Side-chain replacements in a nanobody designed against a BON domain-containing protein

The target is a BON domain-containing protein from Rhizobiaceae.

Target sequence, possibly a single domain: MVFKHQHFHETSAEVEAEFPPGATLEGAVSDALASAGGVDASDVAVIARSSEVTLIGTVQLESEIARAEEVALNVAGVTTVRNELRFNRPM

Starting nanobody, numbered sequentially along the chain: EVQLVESGGGLVQAGGSLRLFCAASGFTVSDYNMAWLRQAPGKRREWVAMITRRGNTTYADSVKDRFTISRDNAKNTVSLQMNSLKPEDTAIYFCAALNPVDRPGGDPRSHWGQGTQVTVSS

Predicted structure:
Amino acid sequence: MVFKHQHFHETSAEVEAEFPPGATLEGAVSDALASAGGVDASDVAVIARSSEVTLIGTVQLESEIARAEEVALNVAGVTTVRNELRFNRPM
Amino acid sequence: EVQLVESGGGLVQAGGSLRLFCAASGFTVSDYNMAWLRQAPGKRREWVAMITRRGNTTYADSVKDRFTISRDNAKNTVSLQMNSLKPEDTAIYFCAALNPVDRPGGDPRSHWGQGTQVTVSS
Repeated sequence: MVFKHQHFHETSAEVEAEFPPGATLEGAVSDALASAGGVDASDVAVIARSSEVTLIGTVQLESEIARAEEVALNVAGVTTVRNELRFNRPM
Repeated sequence: EVQLVESGGGLVQAGGSLRLFCAASGFTVSDYNMAWLRQAPGKRREWVAMITRRGNTTYADSVKDRFTISRDNAKNTVSLQMNSLKPEDTAIYFCAALNPVDRPGGDPRSHWGQGTQVTVSS
């Protein structure tokens, strides 16, 4: 658990003020996946409930499944990732 | 006003078929990854099928080859054809509009319908 309270600055109420209301965790994870290297997330969708994120859809390589989970876990506010991704199989 | 309305649920015998529909208003279904999810009593919600903005489809292993998701852009609807139904398919089925990862600007929220009950008797 890493909160700004373990840093010597503004670790409490301001952390909550930095998060937009609503379902913005899905947006933050989606943005992180879109900008991360090592995964093509164009056919990936993100579902957030509380601090749990579910990743669904397909990626191109088996290694991208673990990479997408790593990226999602590094987003502030995410505590758990349910990884439901599949990789694209040969036809 | 964004709205998703599911229909087509009901009671069906095991081995039977059912088609669910999801009518969208307030947004265009082709701008979203459209999905069906389901929740059985006492179980967590699980995804079932998705059709992406680009038209690619993906399915949960438990329904693959039995369920087919389709999108009708002209009617702004998504449907789920469910064949070879089993008692374990009994659940409330939800339609969802999920944000695509690479979507430029716009509302970051996913949208959900209220669900339609599917009951499969043995």

Every structure and binding outcome below comes from computation rather than experiment.

1. The N33L/N56R/T58Y mutant is predicted to lose affinity relative to the starting design, which remains the running best. In CDR2, R56 gives up the hydrogen bond from N56 to target D43, while Y58 rests on target T58; L33 in CDR1 now lies against target D43. The binder shifts, and its T52 also loses a hydrogen bond to that aspartate. Depriving the carboxylate of polar partners may explain the loss.

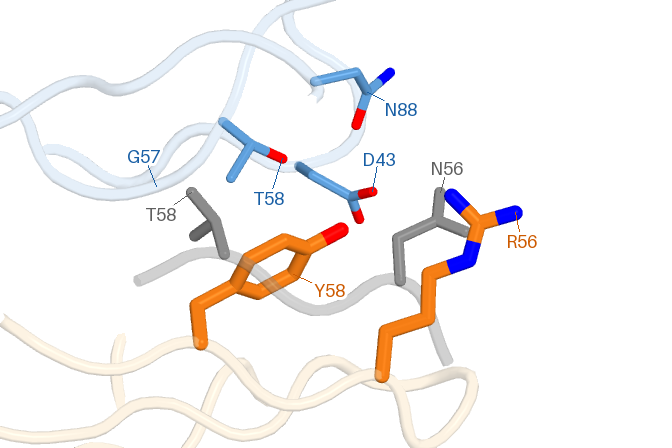
T58Y and N56R near target D43, G57, T58 and N88, with old side chains gray, new ones orange and target residues blue. Dashes in these pictures mark polar contacts in a single prediction; the description keeps to bonds found in a majority of the models.

2. For M50F/N56K, the modelled result is a probable loss in affinity. In CDR2, F50 keeps the methionine's contacts with target A45 and I56 and adds G57. K56, however, only grazes target D43, and the hydrogen bond disappears. A short amide may fit here better than a long cation, although M50F could also contribute.

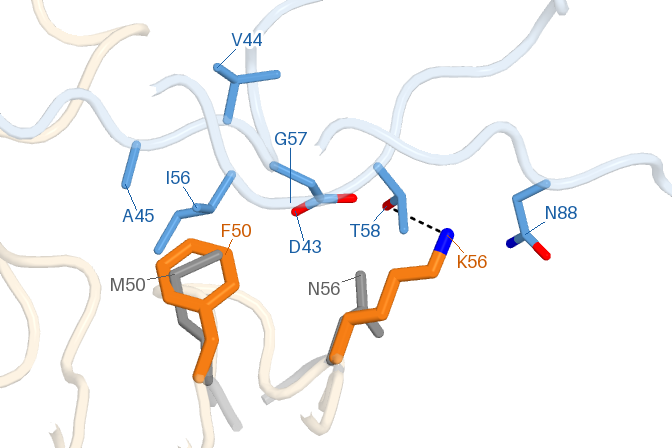
M50F and N56K near target D43, A45, I56 and G57.

3. N56H/N99D/V101A registers as a predicted regression from the running best. H56 retains the hydrogen bond to target D43, and CDR3 position 99 has no stable target contact before or after. V101 fills a patch formed by target S30, L33, A34, A41 and V44, whereas A101 meets only V44, adding a backbone hydrogen bond to it. Lost nonpolar packing is a plausible cause.

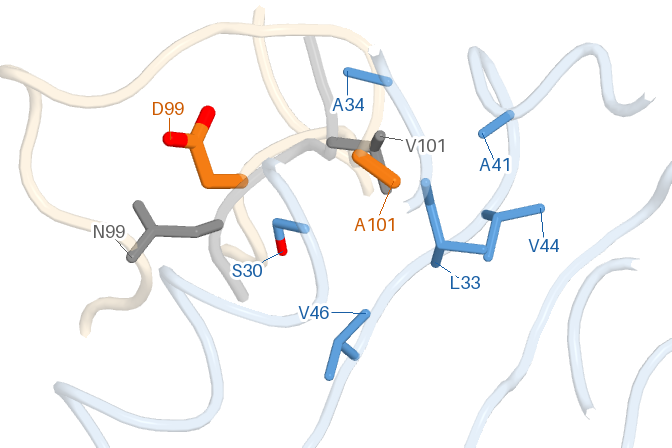
V101A and N99D with target S30, L33, A34, A41 and V44.

4. S110N gives a better predicted binder and becomes the running best. This CDR3 residue keeps its hydrogen bond to E26 on a target helix and gains one to the backbone of V46 on a target strand. The lone replacement accounts for the gain, probably because the longer amide bridges partners that a serine hydroxyl cannot span.

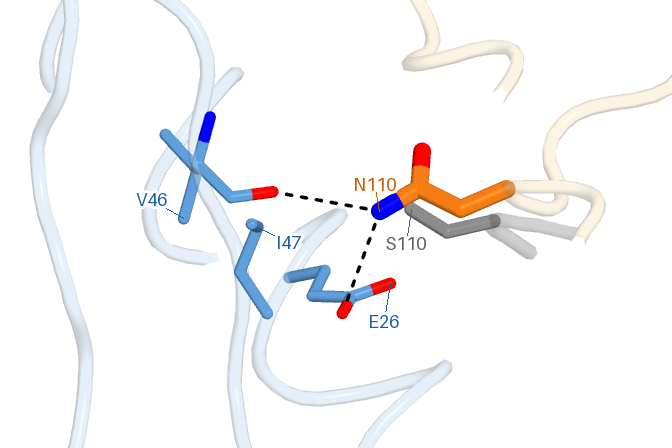
S110N beside target E26, V46 and I47.

5. If the binder takes on R54K/N56E, its engagement with the target is expected to be severely impaired. K54 in CDR2 preserves the running best's salt bridge to target D43 but loses the hydrogen bond to target S42. E56 bonds to target T58 instead of D43, and binder T52 also loses its bond to D43. Repulsion between the new glutamate and that aspartate is a likely penalty.

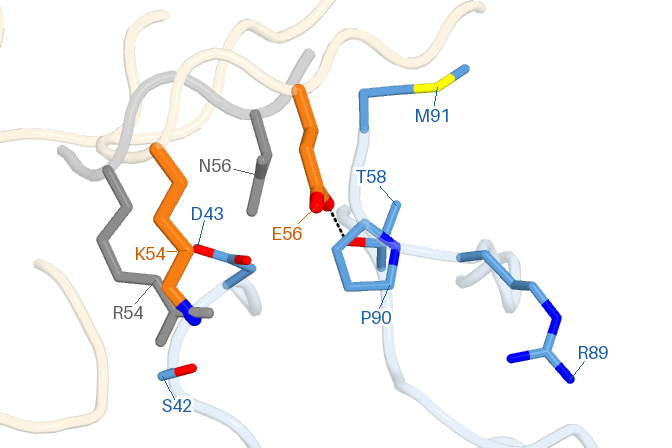
R54K and N56E near target S42, D43 and T58.

6. The main point about T58D/L98D/V101I is that it greatly weakens the predicted interaction. The mutant cannot be placed reliably on the target, so its contacts are unknown. L98 in CDR3 previously covers target A45 and I47, a nonpolar surface where aspartate should be costly to bury, but the replacements cannot be assessed separately.

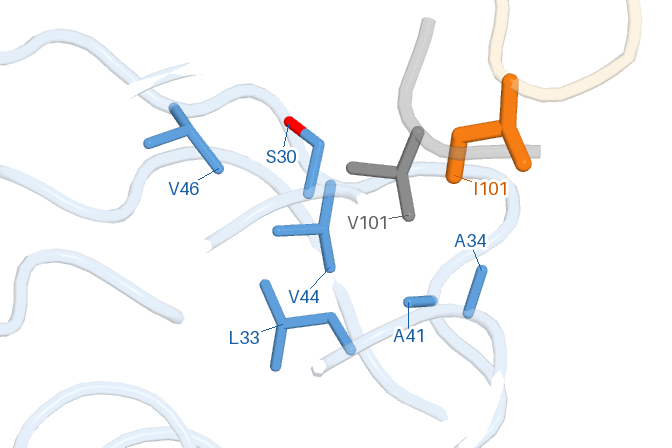
V101I, laid onto the earlier design's pose, among target S30, L33, A34, A41 and V44.

7. The T58D/D102G mutant loses affinity in the prediction. D58 forms a salt bridge with target R86, while G102 in CDR3 gives up the aspartate's packing against target S42. Elsewhere, binder M50 comes away from target A45, and binder T52 loses its hydrogen bond to target D43. These losses may outweigh the new charge pair.

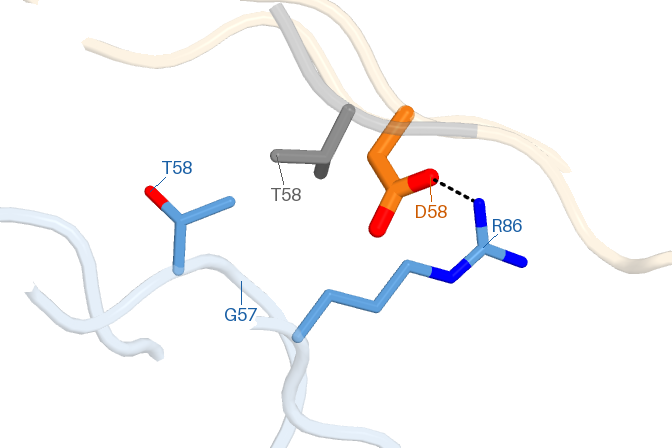
T58D beside target G57, T58 and R86.

8. The computed reading of T58N/N99P/D102N is a likely drop in affinity. N58 settles against target G57 and hydrogen-bonds to target T58, improving on the threonine's marginal contact. P99 makes no lasting contact, and N102 only brushes target S42, against which D102 had packed. The contacts do not clearly explain the result.

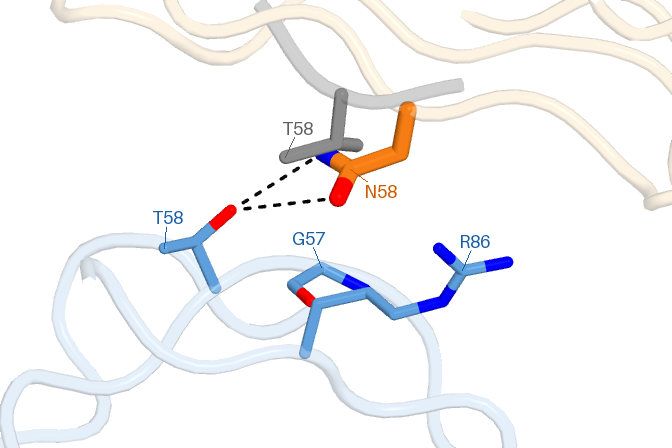
T58N beside target G57, T58 and R86.

9. R54L/D102S/N110W marks a large predicted step back from the running best. No dependable binding arrangement emerges. Leucine cannot reproduce the polar bonds from R54 to target S42 and D43, and tryptophan is probably ill-shaped for the bridge that N110 makes between target E26 and V46. Either change could matter, as could D102S.

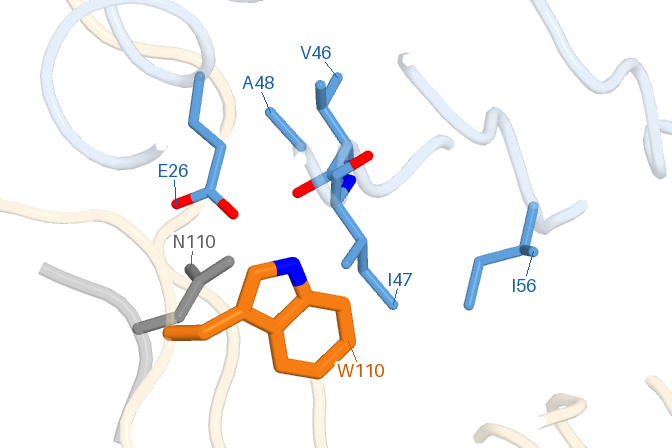
N110W, laid onto the earlier design's pose, near target E26, V46, I47 and A48.

10. R53F/R54K/D102G yields a better modelled binder, and all three replacements enter the running best. F53 lightly touches target S42, where R53 had no stable contact. K54 keeps the hydrogen bond to target S42 and the salt bridge to D43, and adds packing against S42. G102 leaves that serine and skims target S30 and A34. R54K and D102G each appear in an earlier losing mutant, which suggests that their companions matter.

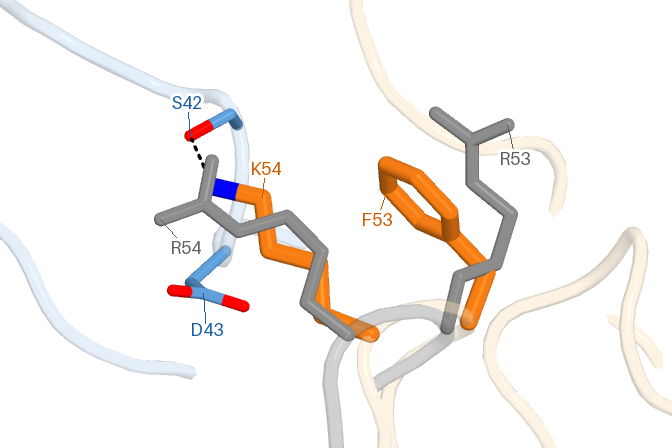
R54K and R53F beside target S42 and D43.

11. With K54H/G102M/N110Y, engagement with the target is predicted to suffer greatly. The mutant's placement is too uncertain to assign contacts. It replaces the lysine that holds target S42 and D43 and the asparagine that links target E26 and V46, while adding bulk at binder position 102. As in mutant 9, disturbing both polar sites may be too costly.

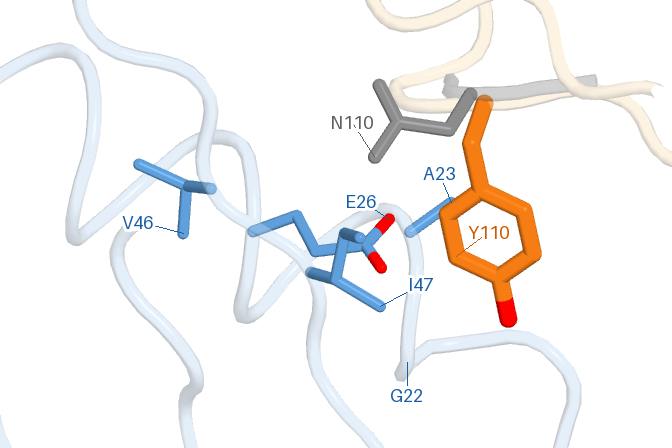
N110Y, laid onto the earlier design's pose, near target A23, E26, V46 and I47.

12. The predicted effect of Y59W/P100I/V101L is to weaken the interaction. W59 in CDR2 keeps a backbone hydrogen bond to target R86, and I100 in CDR3 loses the proline's faint contact with target S30. L101 occupies the valine's patch but misses target A34, and binder N33 loses its hydrogen bond to the backbone of target V44. The larger residues may seat CDR3 less well.

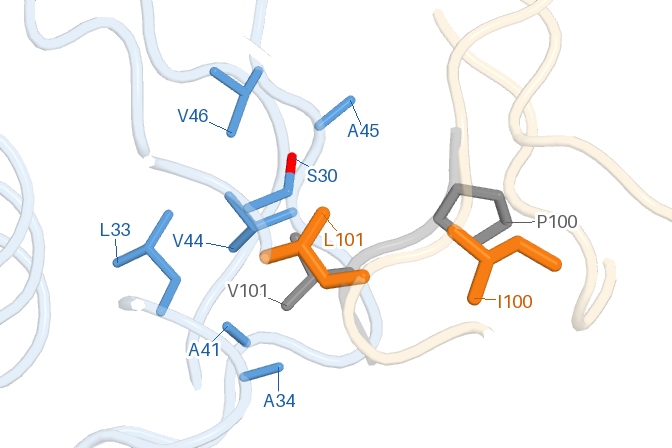
V101L and P100I with target S30, L33, A34, A41 and V44.

13. The F53M mutant is computed to lose affinity. F53 only grazes target S42, and M53 has no persistent target contact. This isolates a preference for phenylalanine over methionine, although so faint a contact hardly explains it. The ring might instead help to shape CDR2.

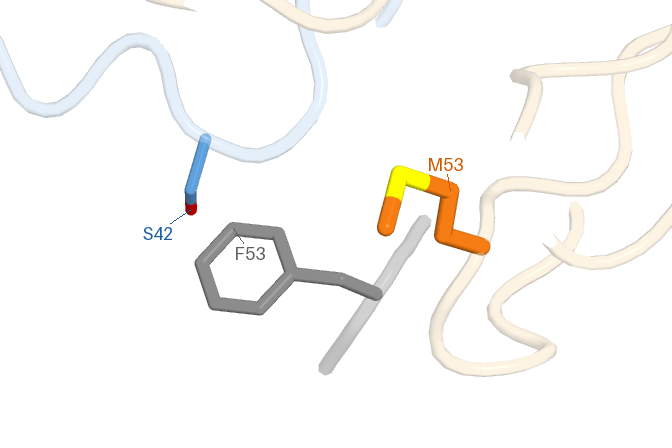
F53M beside target S42.

14. For N33L/F53R/N110D, the prediction points to a large loss in affinity. L33 cannot make the asparagine's hydrogen bond to the backbone of target V44, and R53 has no stable target contact. D110 loses the bonds to target E26 and V46 and puts a negative charge near that glutamate. Binder M50 moves from target A45 and I56 to G57, and binder K54 loses its salt bridge. Repulsion and lost bonds probably outweigh new packing by binder W47 and L98.

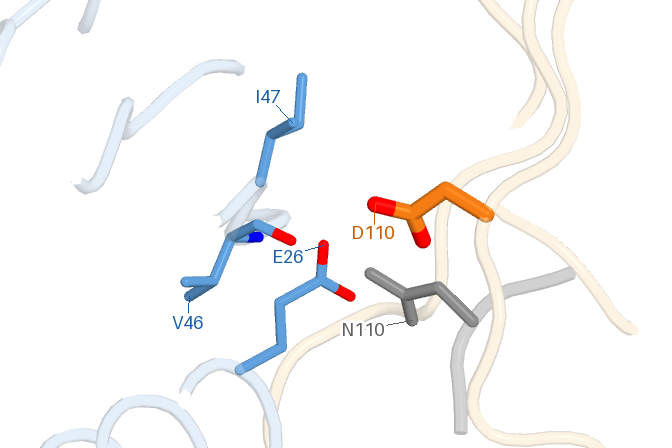
N110D beside target E26, V46 and I47.

15. T52N/K54Y is a steep predicted regression from the running best, with no reliably modelled complex. Beforehand, T52 hydrogen-bonds to target D43, and K54 engages both target S42 and D43. Tyrosine removes the positive charge and asparagine alters the donor geometry, which together may undo the hold of CDR2 on this target loop.

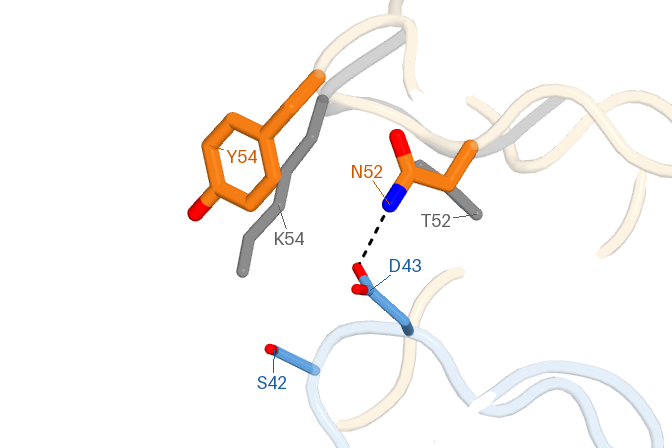
K54Y and T52N beside target S42 and D43.

16. P100L/G102Y makes a much worse predicted binder. Y102 lies against target A34, A41 and S42 and hydrogen-bonds to the A41 backbone, far more contact than glycine offers. L100 has no stable target contact, however, and binder N33 loses its bond to target V44. That bond also disappears in mutant 12, which likewise replaces P100, so the proline may support the loop conformation.

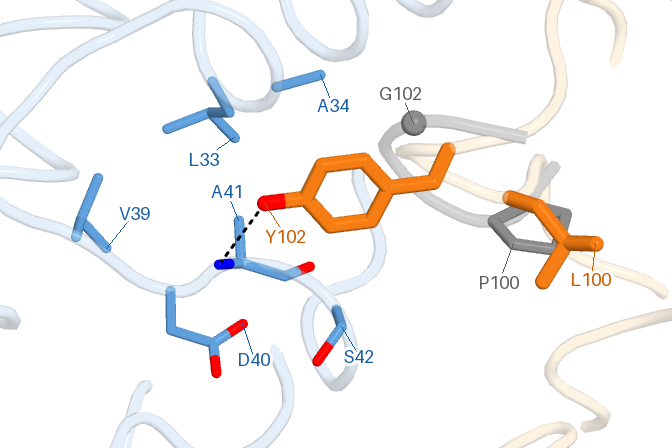
G102Y and P100L with target L33, A34, A41 and S42.

17. If the binder takes on T58L/N99P, its engagement is expected to be enhanced, and this mutant becomes the running best. L58 packs against target G57, T58 and R86, where threonine made only glancing contact. P99 has no stable target contact but may stiffen CDR3. Binder N33 gains packing against target A45, while binder K54 loses its salt bridge to target D43. Better filling by leucine is a plausible explanation, though neither replacement is tested alone.

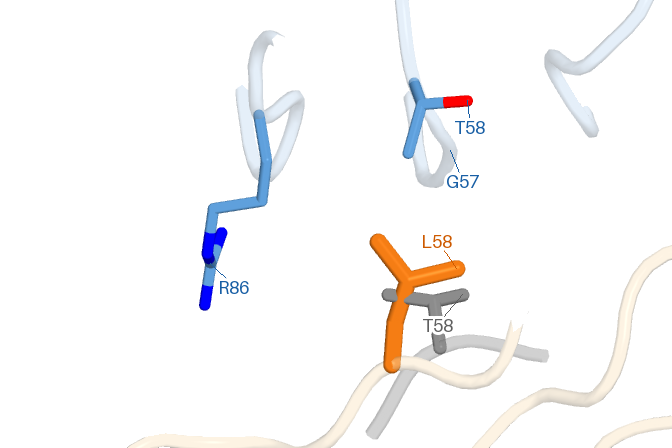
T58L beside target G57, T58 and R86.

18. The finding for M50S/N110R is that it weakens the modelled interaction. R110 forms a salt bridge with target E26 and bonds to the backbone of target A48 instead of V46, and binder V101 gains a backbone hydrogen bond to target V44. S50, however, scarcely reaches target I56 and leaves A45. Losing the methionine's nonpolar cover may cost more than the polar contacts return.

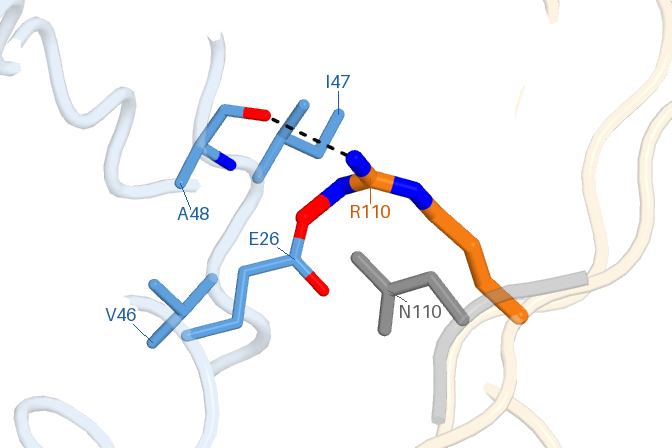
N110R beside target E26, V46, I47 and A48.

The best design overall is mutant 17, carrying R53F, R54K, T58L, N99P, D102G and S110N. It is predicted to bind far better than the starting design, with moderate confidence in the modelled interface.

Final sequence: EVQLVESGGGLVQAGGSLRLFCAASGFTVSDYNMAWLRQAPGKRREWVAMITFKGNTLYADSVKDRFTISRDNAKNTVSLQMNSLKPEDTAIYFCAALPPVGRPGGDPRNHWGQGTQVTVSS

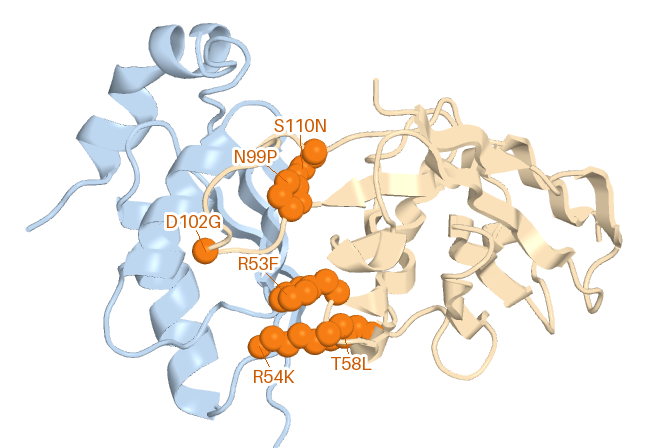
The final complex, with the target pale blue, the binder pale orange and side chains that differ from the start as orange spheres.

The predictions favor a binder with nonpolar cover for the target's strands: W47 and M50 over target I56, M50 and L98 over A45, and L98 and W112 over I47. They also favor valine at 101 for the patch around target L33 and V44, and leucine at 58 against target G57, T58 and R86.

Around this packing, the favored polar groups are hydrogen-bond donors of suitable reach: T52, K54 and N56 for target S42 and D43, and a neutral amide at 110 between target E26 and the V46 backbone. Framework R44 and D61 pair with target E52 and R86, respectively. The best binder also retains N33, F53, P99, P100 and G102, which may serve partly to shape its loops.

The predictions disfavor acidic residues beside target D43 or E26, charge at binder position 98, small residues at 50 or 101, and bulky aromatics at 54, 102 or 110, and added contacts alone do not ensure a gain. Only S110N and F53M are tested singly, so the other preferences remain inferences from combined replacements and modelled contacts.